# Mutating a helical minibinder against a Paenibacillaceae DUF1320 protein

The starting design was a 65-residue minibinder whose two helices lay across a largely helical surface of its target, a DUF1320 domain-containing protein from Paenibacillaceae.

Target sequence: MANKILTTETYHEEVRGRLGVTEDVISNVDIDALSVLPIAEAKVIADVPDYAELVDDDRNYVYAAAVNMVAAILAPSMTARIAKSKKDFDFSIENQVVDWRARGIQLVDDAYALIDLISTVTPSADAPIFGVAGPTRFKERRRC

Starting binder: GEDDEFEEALLKRFEEDVKWLKEILEKNGKGDPEEAEKIIKSLMDEYKEFIEDIDKRKKKRKKKR

A model of the two together, with the target as the first chain:
Amino acid sequence: MANKILTTETYHEEVRGRLGVTEDVISNVDIDALSVLPIAEAKVIADVPDYAELVDDDRNYVYAAAVNMVAAILAPSMTARIAKSKKDFDFSIENQVVDWRARGIQLVDDAYALIDLISTVTPSADAPIFGVAGPTRFKERRRC
Amino acid sequence: GEDDEFEEALLKRFEEDVKWLKEILEKNGKGDPEEAEKIIKSLMDEYKEFIEDIDKRKKKRKKKR
């Protein structure tokens, strides 16, 4: 299945970088799994349906948001994956210092912050029309 | 309407994690079965809280006012 947003040759390393892990913990196959990558992209696309037409900074924002969403799906499983990688379950559990749930939530929040920077995502309250800044600066209806 | 396949993906990953942990404990013959169950329960609680936090954020984004 072809990727919709994560089309570079570097996205696997970017996902692993968000989690701070190596390929032996999270492989390229793990990232590309049907339960991971397509689902993360779909979540971003739900907020950014015009992803394919984005350019410049907007494209960088949607790309980074998708990387973060992929990493977020994988984040809560990291405790088990590290233990499996080490073949020493008790040692790995006792030495888990990263709060992977909190890490995953931060990745989701960062993805939404990036999405909110995209100029086409929502009519921003910052979009000036006349006079006073704010969501009601335009008195005219945009859907007429 | 709106299906959140993201939360379903997380549940699938949790099920895989539990399967891996049970297999590791079974193959190695290590550990007290009671300790293994406590660890699996802790993992289940982590996933449950994570899914709840995701759902909260989804609702906030839909309820823009």

All structures and outcomes described here were predicted by computation, and none was measured.

Along the binder's first helix, Phe6 and Leu10 rested on target Ile73, Arg13 hydrogen-bonded to target Ser35, and Leu21 and Leu25 met target Phe89. On its second helix, Tyr47 and Phe50 lay against target Pro76, while Glu46, Glu49 and Asp53 paired with target Arg101. Binder Arg57 and Arg61 reached acidic residues farther along. Each mutant was made from the best design so far and compared with it.

## A9S, Y47F and R61A

Predicted binding was reduced by A9S, Y47F and R61A together, and the mutant could not be placed reliably. Binder Ala9 had touched target Ile39, Tyr47 had hydrogen-bonded to the backbone of target Ser77, and Arg61 had formed salt bridges with target Asp47 and Asp116. Losing the hydroxyl or the positive charge could account for the decline.

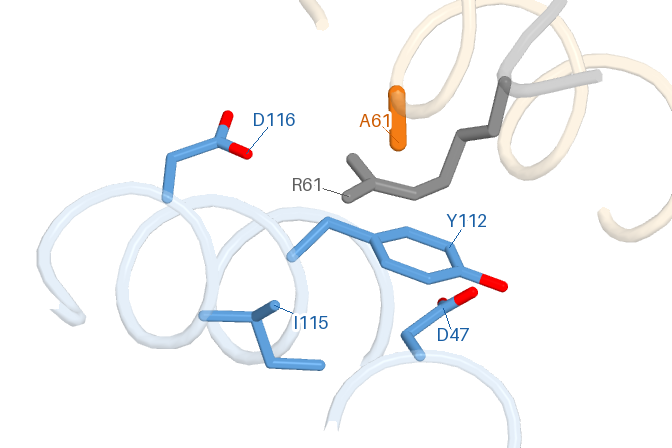
R61A near target Asp47, Tyr112 and Asp116, with the old side chain gray, the new one orange and target residues blue. These views use one predicted model apiece and draw its polar contacts as dashes; the text counts only contacts that most of the models share.

## A9Q, R13D and F50Q

With A9Q, R13D and F50Q, predicted affinity decreased sharply, and no dependable pose emerged. Binder Ala9 and Arg13 had lain by target Ile39 and Ser35, and Phe50 among target Pro76, Gly104 and Ile105. A polar amide probably suited that greasy patch poorly, although any of the mutations could have contributed.

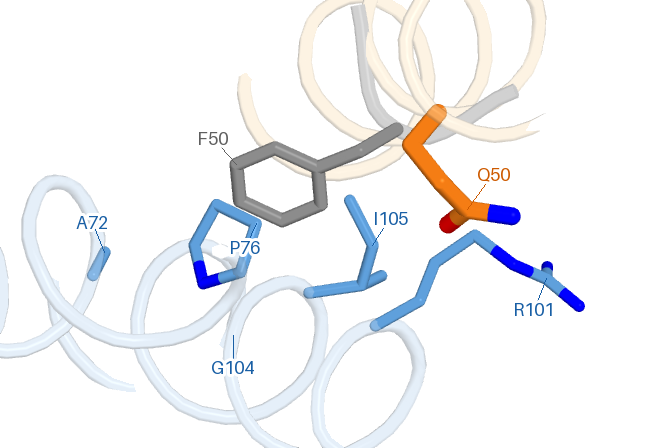
F50Q, laid onto the earlier pose, near target Pro76, Arg101 and Ile105.

## W20D

W20D was predicted to be advantageous and was carried forward. The binder's tryptophan had leaned on target Arg81 and Lys84, whereas aspartate formed a salt bridge with Lys84. This basic spot apparently favored a complementary charge over a large ring.

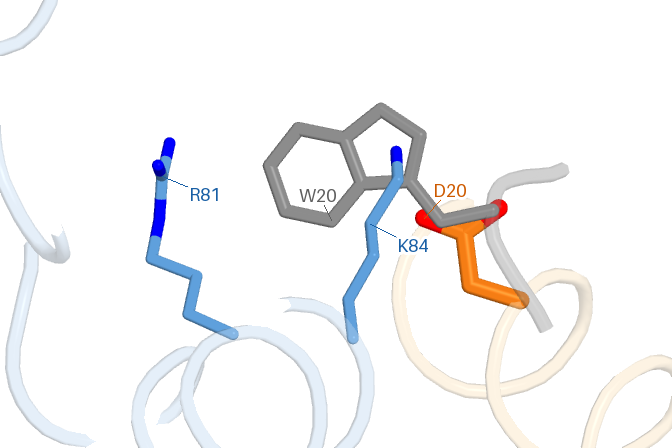
W20D beside target Arg81 and Lys84.

## E35D

E35D left predicted binding essentially unchanged and was not kept. Neither acid made lasting contact with the target from this position in the binder's second helix.

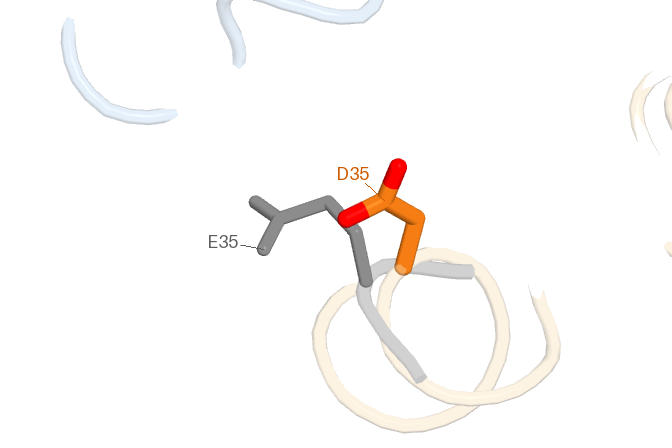
E35D, with the old binder laid onto the new pose and no target residue close enough to draw.

## D32S and I54V

The mutant carrying D32S and I54V was expected to be a stronger binder and became the best design so far. Binder loop position 32 stayed clear of the target. Ile54 had pressed against target Ile105 and Val108, which the shorter valine only grazed. New contacts joined binder Ala9 to target Ser35 and binder Lys60 to target Asp126, perhaps through a small resettling of the helices.

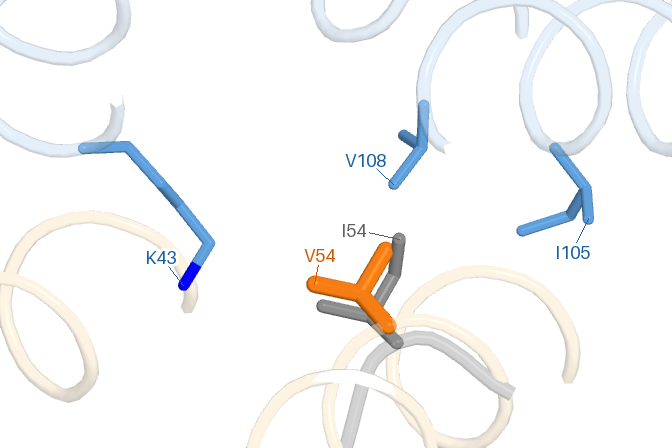
I54V near target Lys43, Ile105 and Val108.

## A9L and R57E

A9L with R57E was predicted to be severely damaging, leaving the binding mode uncertain. Binder Ala9 had sat against target Ser35 and Ile39, where leucine may have been too large. Glutamate at binder position 57 would also turn a salt bridge with target Asp109 into a repulsion.

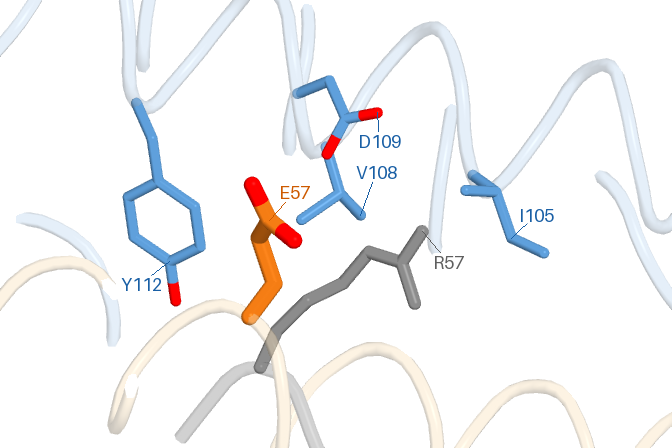
R57E near target Asp109 and Tyr112.

## L21F and D53N

Predicted affinity fell steeply with L21F and D53N, and the complex had no well-defined arrangement. Binder Leu21 had rested on target Ala80, where a rigid ring might fit badly. Asparagine also removed the charge that had paired binder Asp53 with target Arg101.

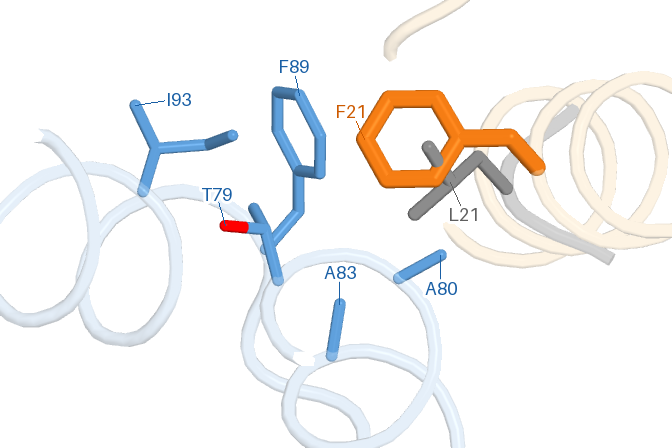
L21F near target Ala80, Phe89 and Ile93.

## R57Y

R57Y alone greatly reduced predicted binding, and no trustworthy pose remained. Tyrosine could not reproduce the arginine's salt bridge with target Asp109. Together with the earlier glutamate mutant, this suggested that the binder needed a long, positive side chain here.

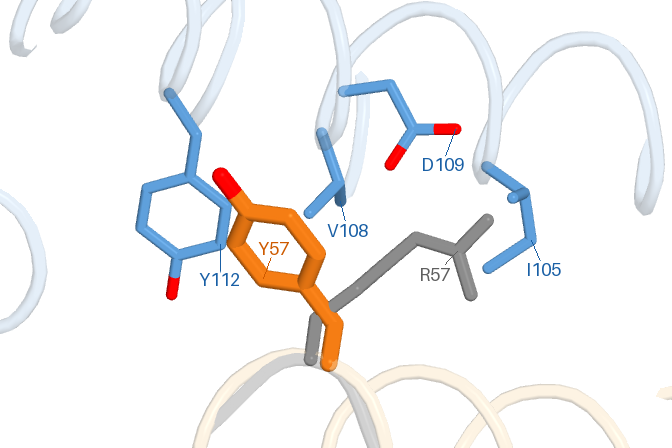
R57Y, laid onto the earlier pose, near target Asp109 and Tyr112.

## D20Q, L21W and G31K

Combining D20Q, L21W and G31K gave what was expected to be a much weaker binder. Binder Trp21 spread beyond target Ala80 to Thr79, Ala83 and Ile93, while Lys31 merely brushed target Asp90. However, Gln20 lost the salt bridge to target Lys84, and binder Glu2 and Asp3 lost their contacts around target Lys43. The larger ring evidently did not offset the losses.

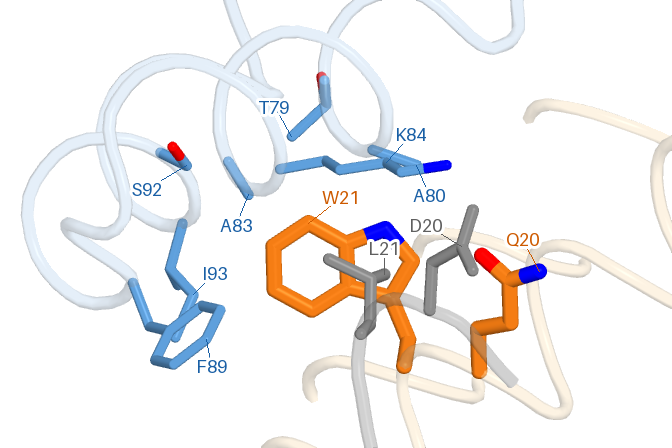
L21W and D20Q near target Ala80, Lys84 and Ile93.

## E2T, D3E and R61L

E2T, D3E and R61L lowered predicted affinity drastically, and the binder's position became unclear. Binder Glu2 had touched target Ala42 and Ala46, and Asp3 had paired with target Lys43. D3E preserved its charge, but leucine could not replace Arg61's bridges to target Asp47 and Asp116, a plausible source of the decline.

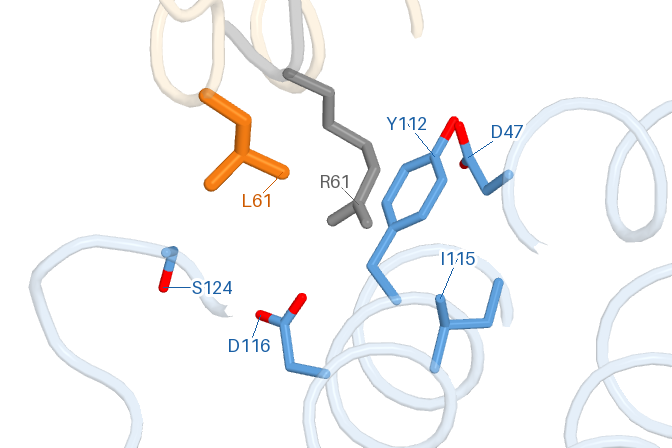
R61L near target Asp47, Tyr112 and Asp116.

## E5P

Predicted binding was improved by E5P, which was retained. Both glutamate and proline only skimmed target Ile39, and binder Glu2 and Asp3 lost their contacts with the target. Proline can be accommodated near the start of a helix, but the contacts did not explain the gain.

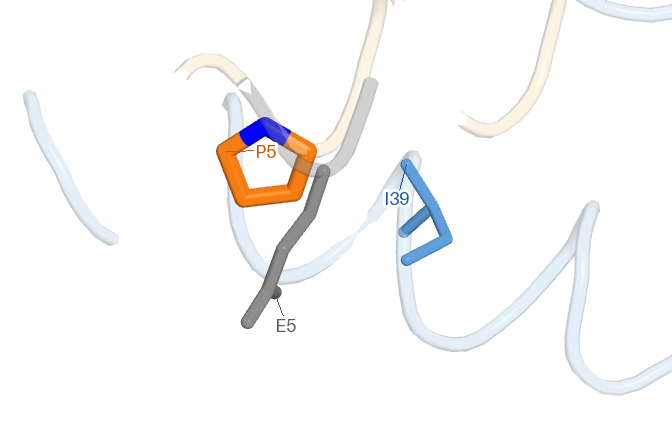
E5P beside target Ile39.

## E46S and K58S

Predicted affinity increased with E46S and K58S, and both were carried forward. Binder Glu46 had paired with target Arg101 but also lay near the like charge of target Asp99, and serine removed both interactions. Binder Lys58 had made no stable contact, whereas Ser58 hydrogen-bonded to target Lys43 and Tyr112. Less repulsion, the new bonds or both may have helped.

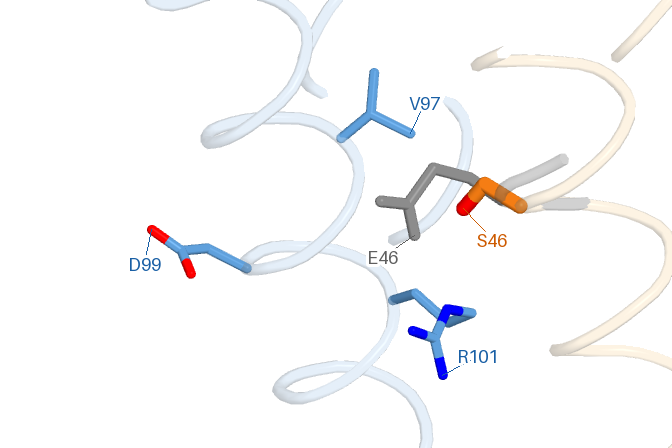
E46S near target Val97, Asp99 and Arg101.

## F50K

F50K was predicted to be highly damaging, and the mutant found no convincing pose. The binder's ring had nestled among target Pro76, Arg101, Gly104 and Ile105. Lysine would put a charge into this largely nonpolar site, next to an arginine. As with glutamine earlier, the site appeared ill suited to a polar side chain.

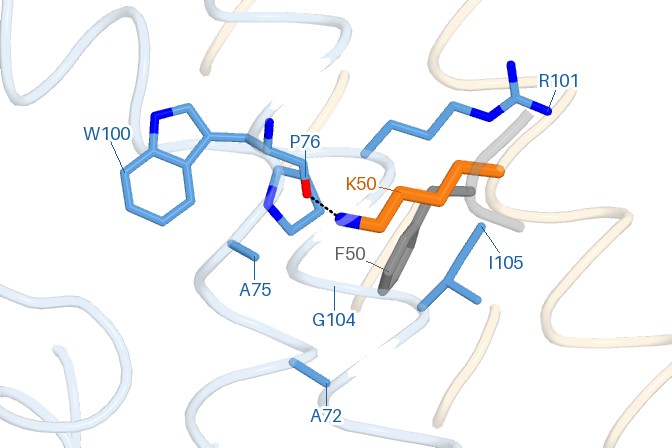
F50K among target Pro76, Arg101, Gly104 and Ile105.

## L21K and R61Y

L21K and R61Y markedly reduced predicted binding. Binder Lys21 gave up leucine's contacts with target Ala80 and Phe89 and hardly reached target Ala83. Binder Tyr61 still lay against target Tyr112, but the salt bridges to Asp47 and Asp116 were gone. Either loss could have been costly.

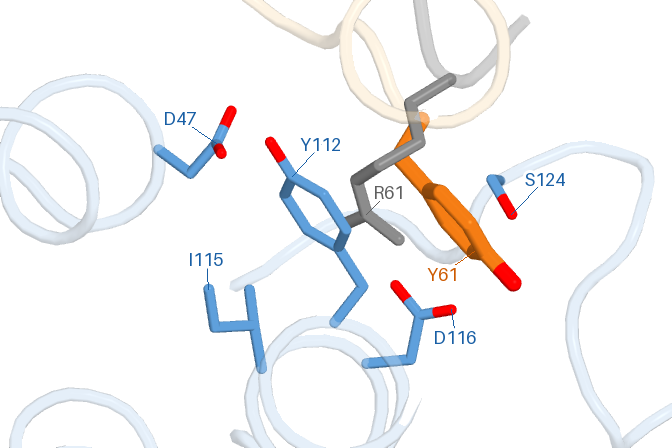
R61Y near target Asp47, Tyr112 and Asp116.

## R13M, L21R and R65D

The mutant with R13M, L21R and R65D was expected to bind far more weakly, and its pose shifted. Binder Met13 traded hydrogen bonds with target Ser35 for contact with Ile73 and Pro76. Binder Arg21 left target Ala80 and Phe89 for Thr79 and Ile93, and Asp65 lost arginine's bond to the backbone of target Thr122. Displacement from the leucine's nonpolar site may again have mattered.

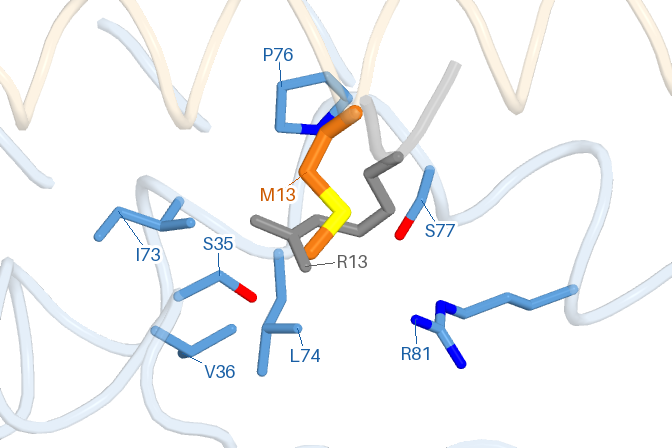
R13M near target Ser35, Ile73, Pro76 and Arg81.

## R13L, I39V and S42I

Together, R13L, I39V and S42I improved predicted binding and gave the new best design so far. Binder Leu13 settled on target Val36, sacrificing hydrogen bonds to Ser35 but removing a positive charge near target Arg81. Binder Val39 kept contact with target Ile93 and added Phe89. Binder Ile42 rested on target Glu94 and Val97, which serine had scarcely reached. Better nonpolar fit and less repulsion were both plausible contributors.

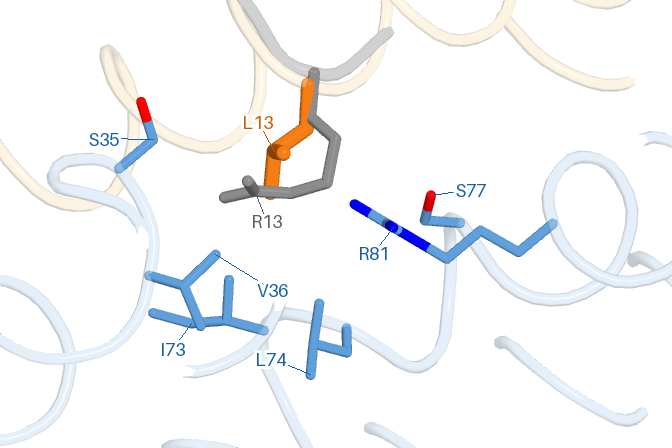
R13L near target Ser35, Val36 and Arg81.

## K27E

K27E was predicted to be tolerated, with no clear change, and was not adopted. Neither side chain engaged the target consistently from this first-helix position, which probably explained why reversing the charge mattered so little.

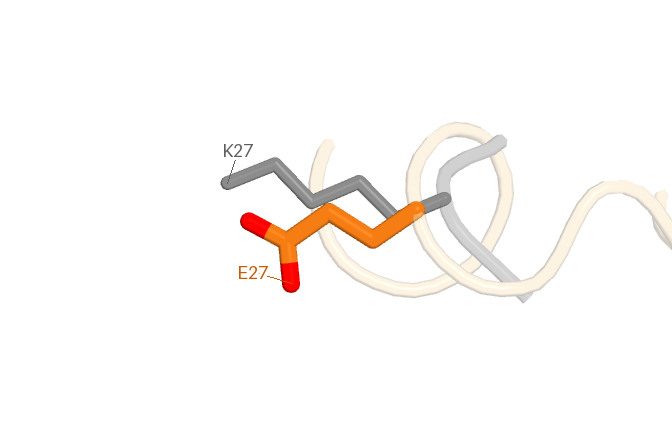
K27E, with no target residue close enough to draw.

## F50M and V54A

A large decrease in predicted affinity followed F50M and V54A. Binder Met50 touched target Ala72, Pro76, Gly104 and Val108 but lost the ring's contacts with Arg101 and Ile105. Binder Ala54 met target Tyr112 in place of valine's light contacts with Ile105 and Val108. Nonpolar character alone seemed insufficient, though the two mutations were not separated.

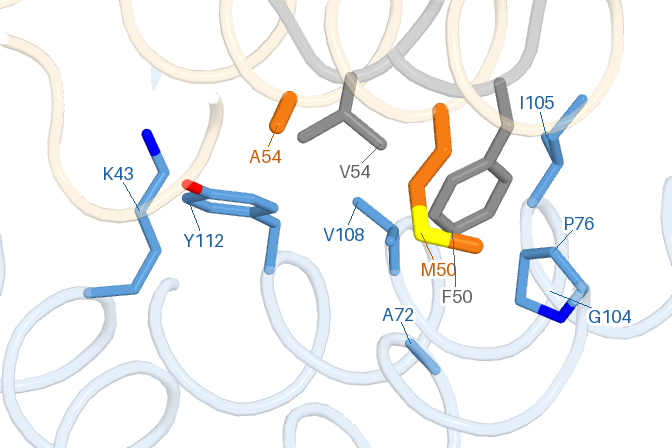
F50M and V54A near target Pro76, Ile105, Val108 and Tyr112.

## P5A, L10M and I24V

P5A, L10M and I24V were predicted to be advantageous and were kept. Binder Ala5, like proline, only grazed target Ile39. Binder Met10 extended from target Ile73 to Pro76, while Val24 exchanged target Ala83 and Lys84 for Lys87 and stayed against Asp88. Binder Glu2 also formed a salt bridge with target Lys43. The first helix may have been better seated, but no single mutation could be credited.

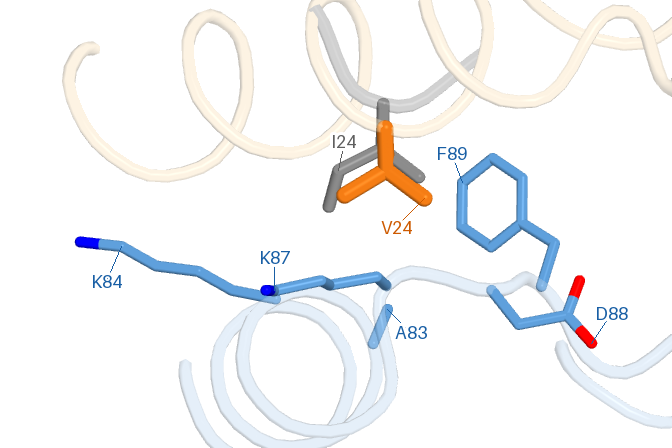
I24V near target Lys84, Lys87 and Asp88.

## The final design

This last mutant was the best overall. It had a confidently modelled interface and was expected to be a much stronger binder than the starting design.

Final binder: GEDDAFEEAMLKLFEEDVKDLKEVLEKNGKGSPEEAEKVIKILMDSYKEFIEDVDKRSKKRKKKR

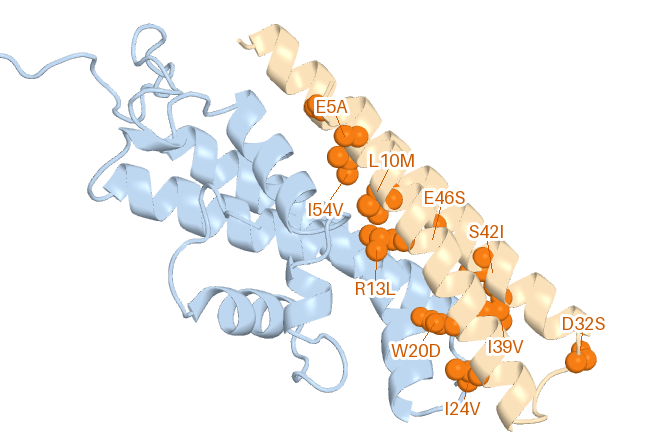
The final complex, with the target pale blue, the binder pale orange and side chains that differ from the start as orange spheres.

## What this target wants from a binder

The predictions favored a nonpolar center bordered by matched charges. Single mutations gave the clearest support to phenylalanine at binder position 50, against target Pro76, Gly104 and Ile105; arginine at 57, paired with target Asp109; and aspartate at 20, paired with target Lys84.

Combined mutations gave less direct support to binder Leu21, on target Ala80 and Phe89, and binder Arg61, between target Asp47 and Asp116. Every mutant replacing either had reduced predicted binding, as did those replacing Ala9, which sat close to target Ser35 and Ile39. Binder Phe6, Met10, Leu13, Val39, Ile42 and Tyr47 completed the nonpolar surface, and serines at 46 and 58 supplied hydrogen bonds to target Arg101 and Lys43, respectively.

The predictions argued against a polar side chain at binder position 50 and against removing the positive charge at 57. More tentatively, they disfavored an uncharged residue at 61, aromatic or basic residues at 21, and extra bulk at 9.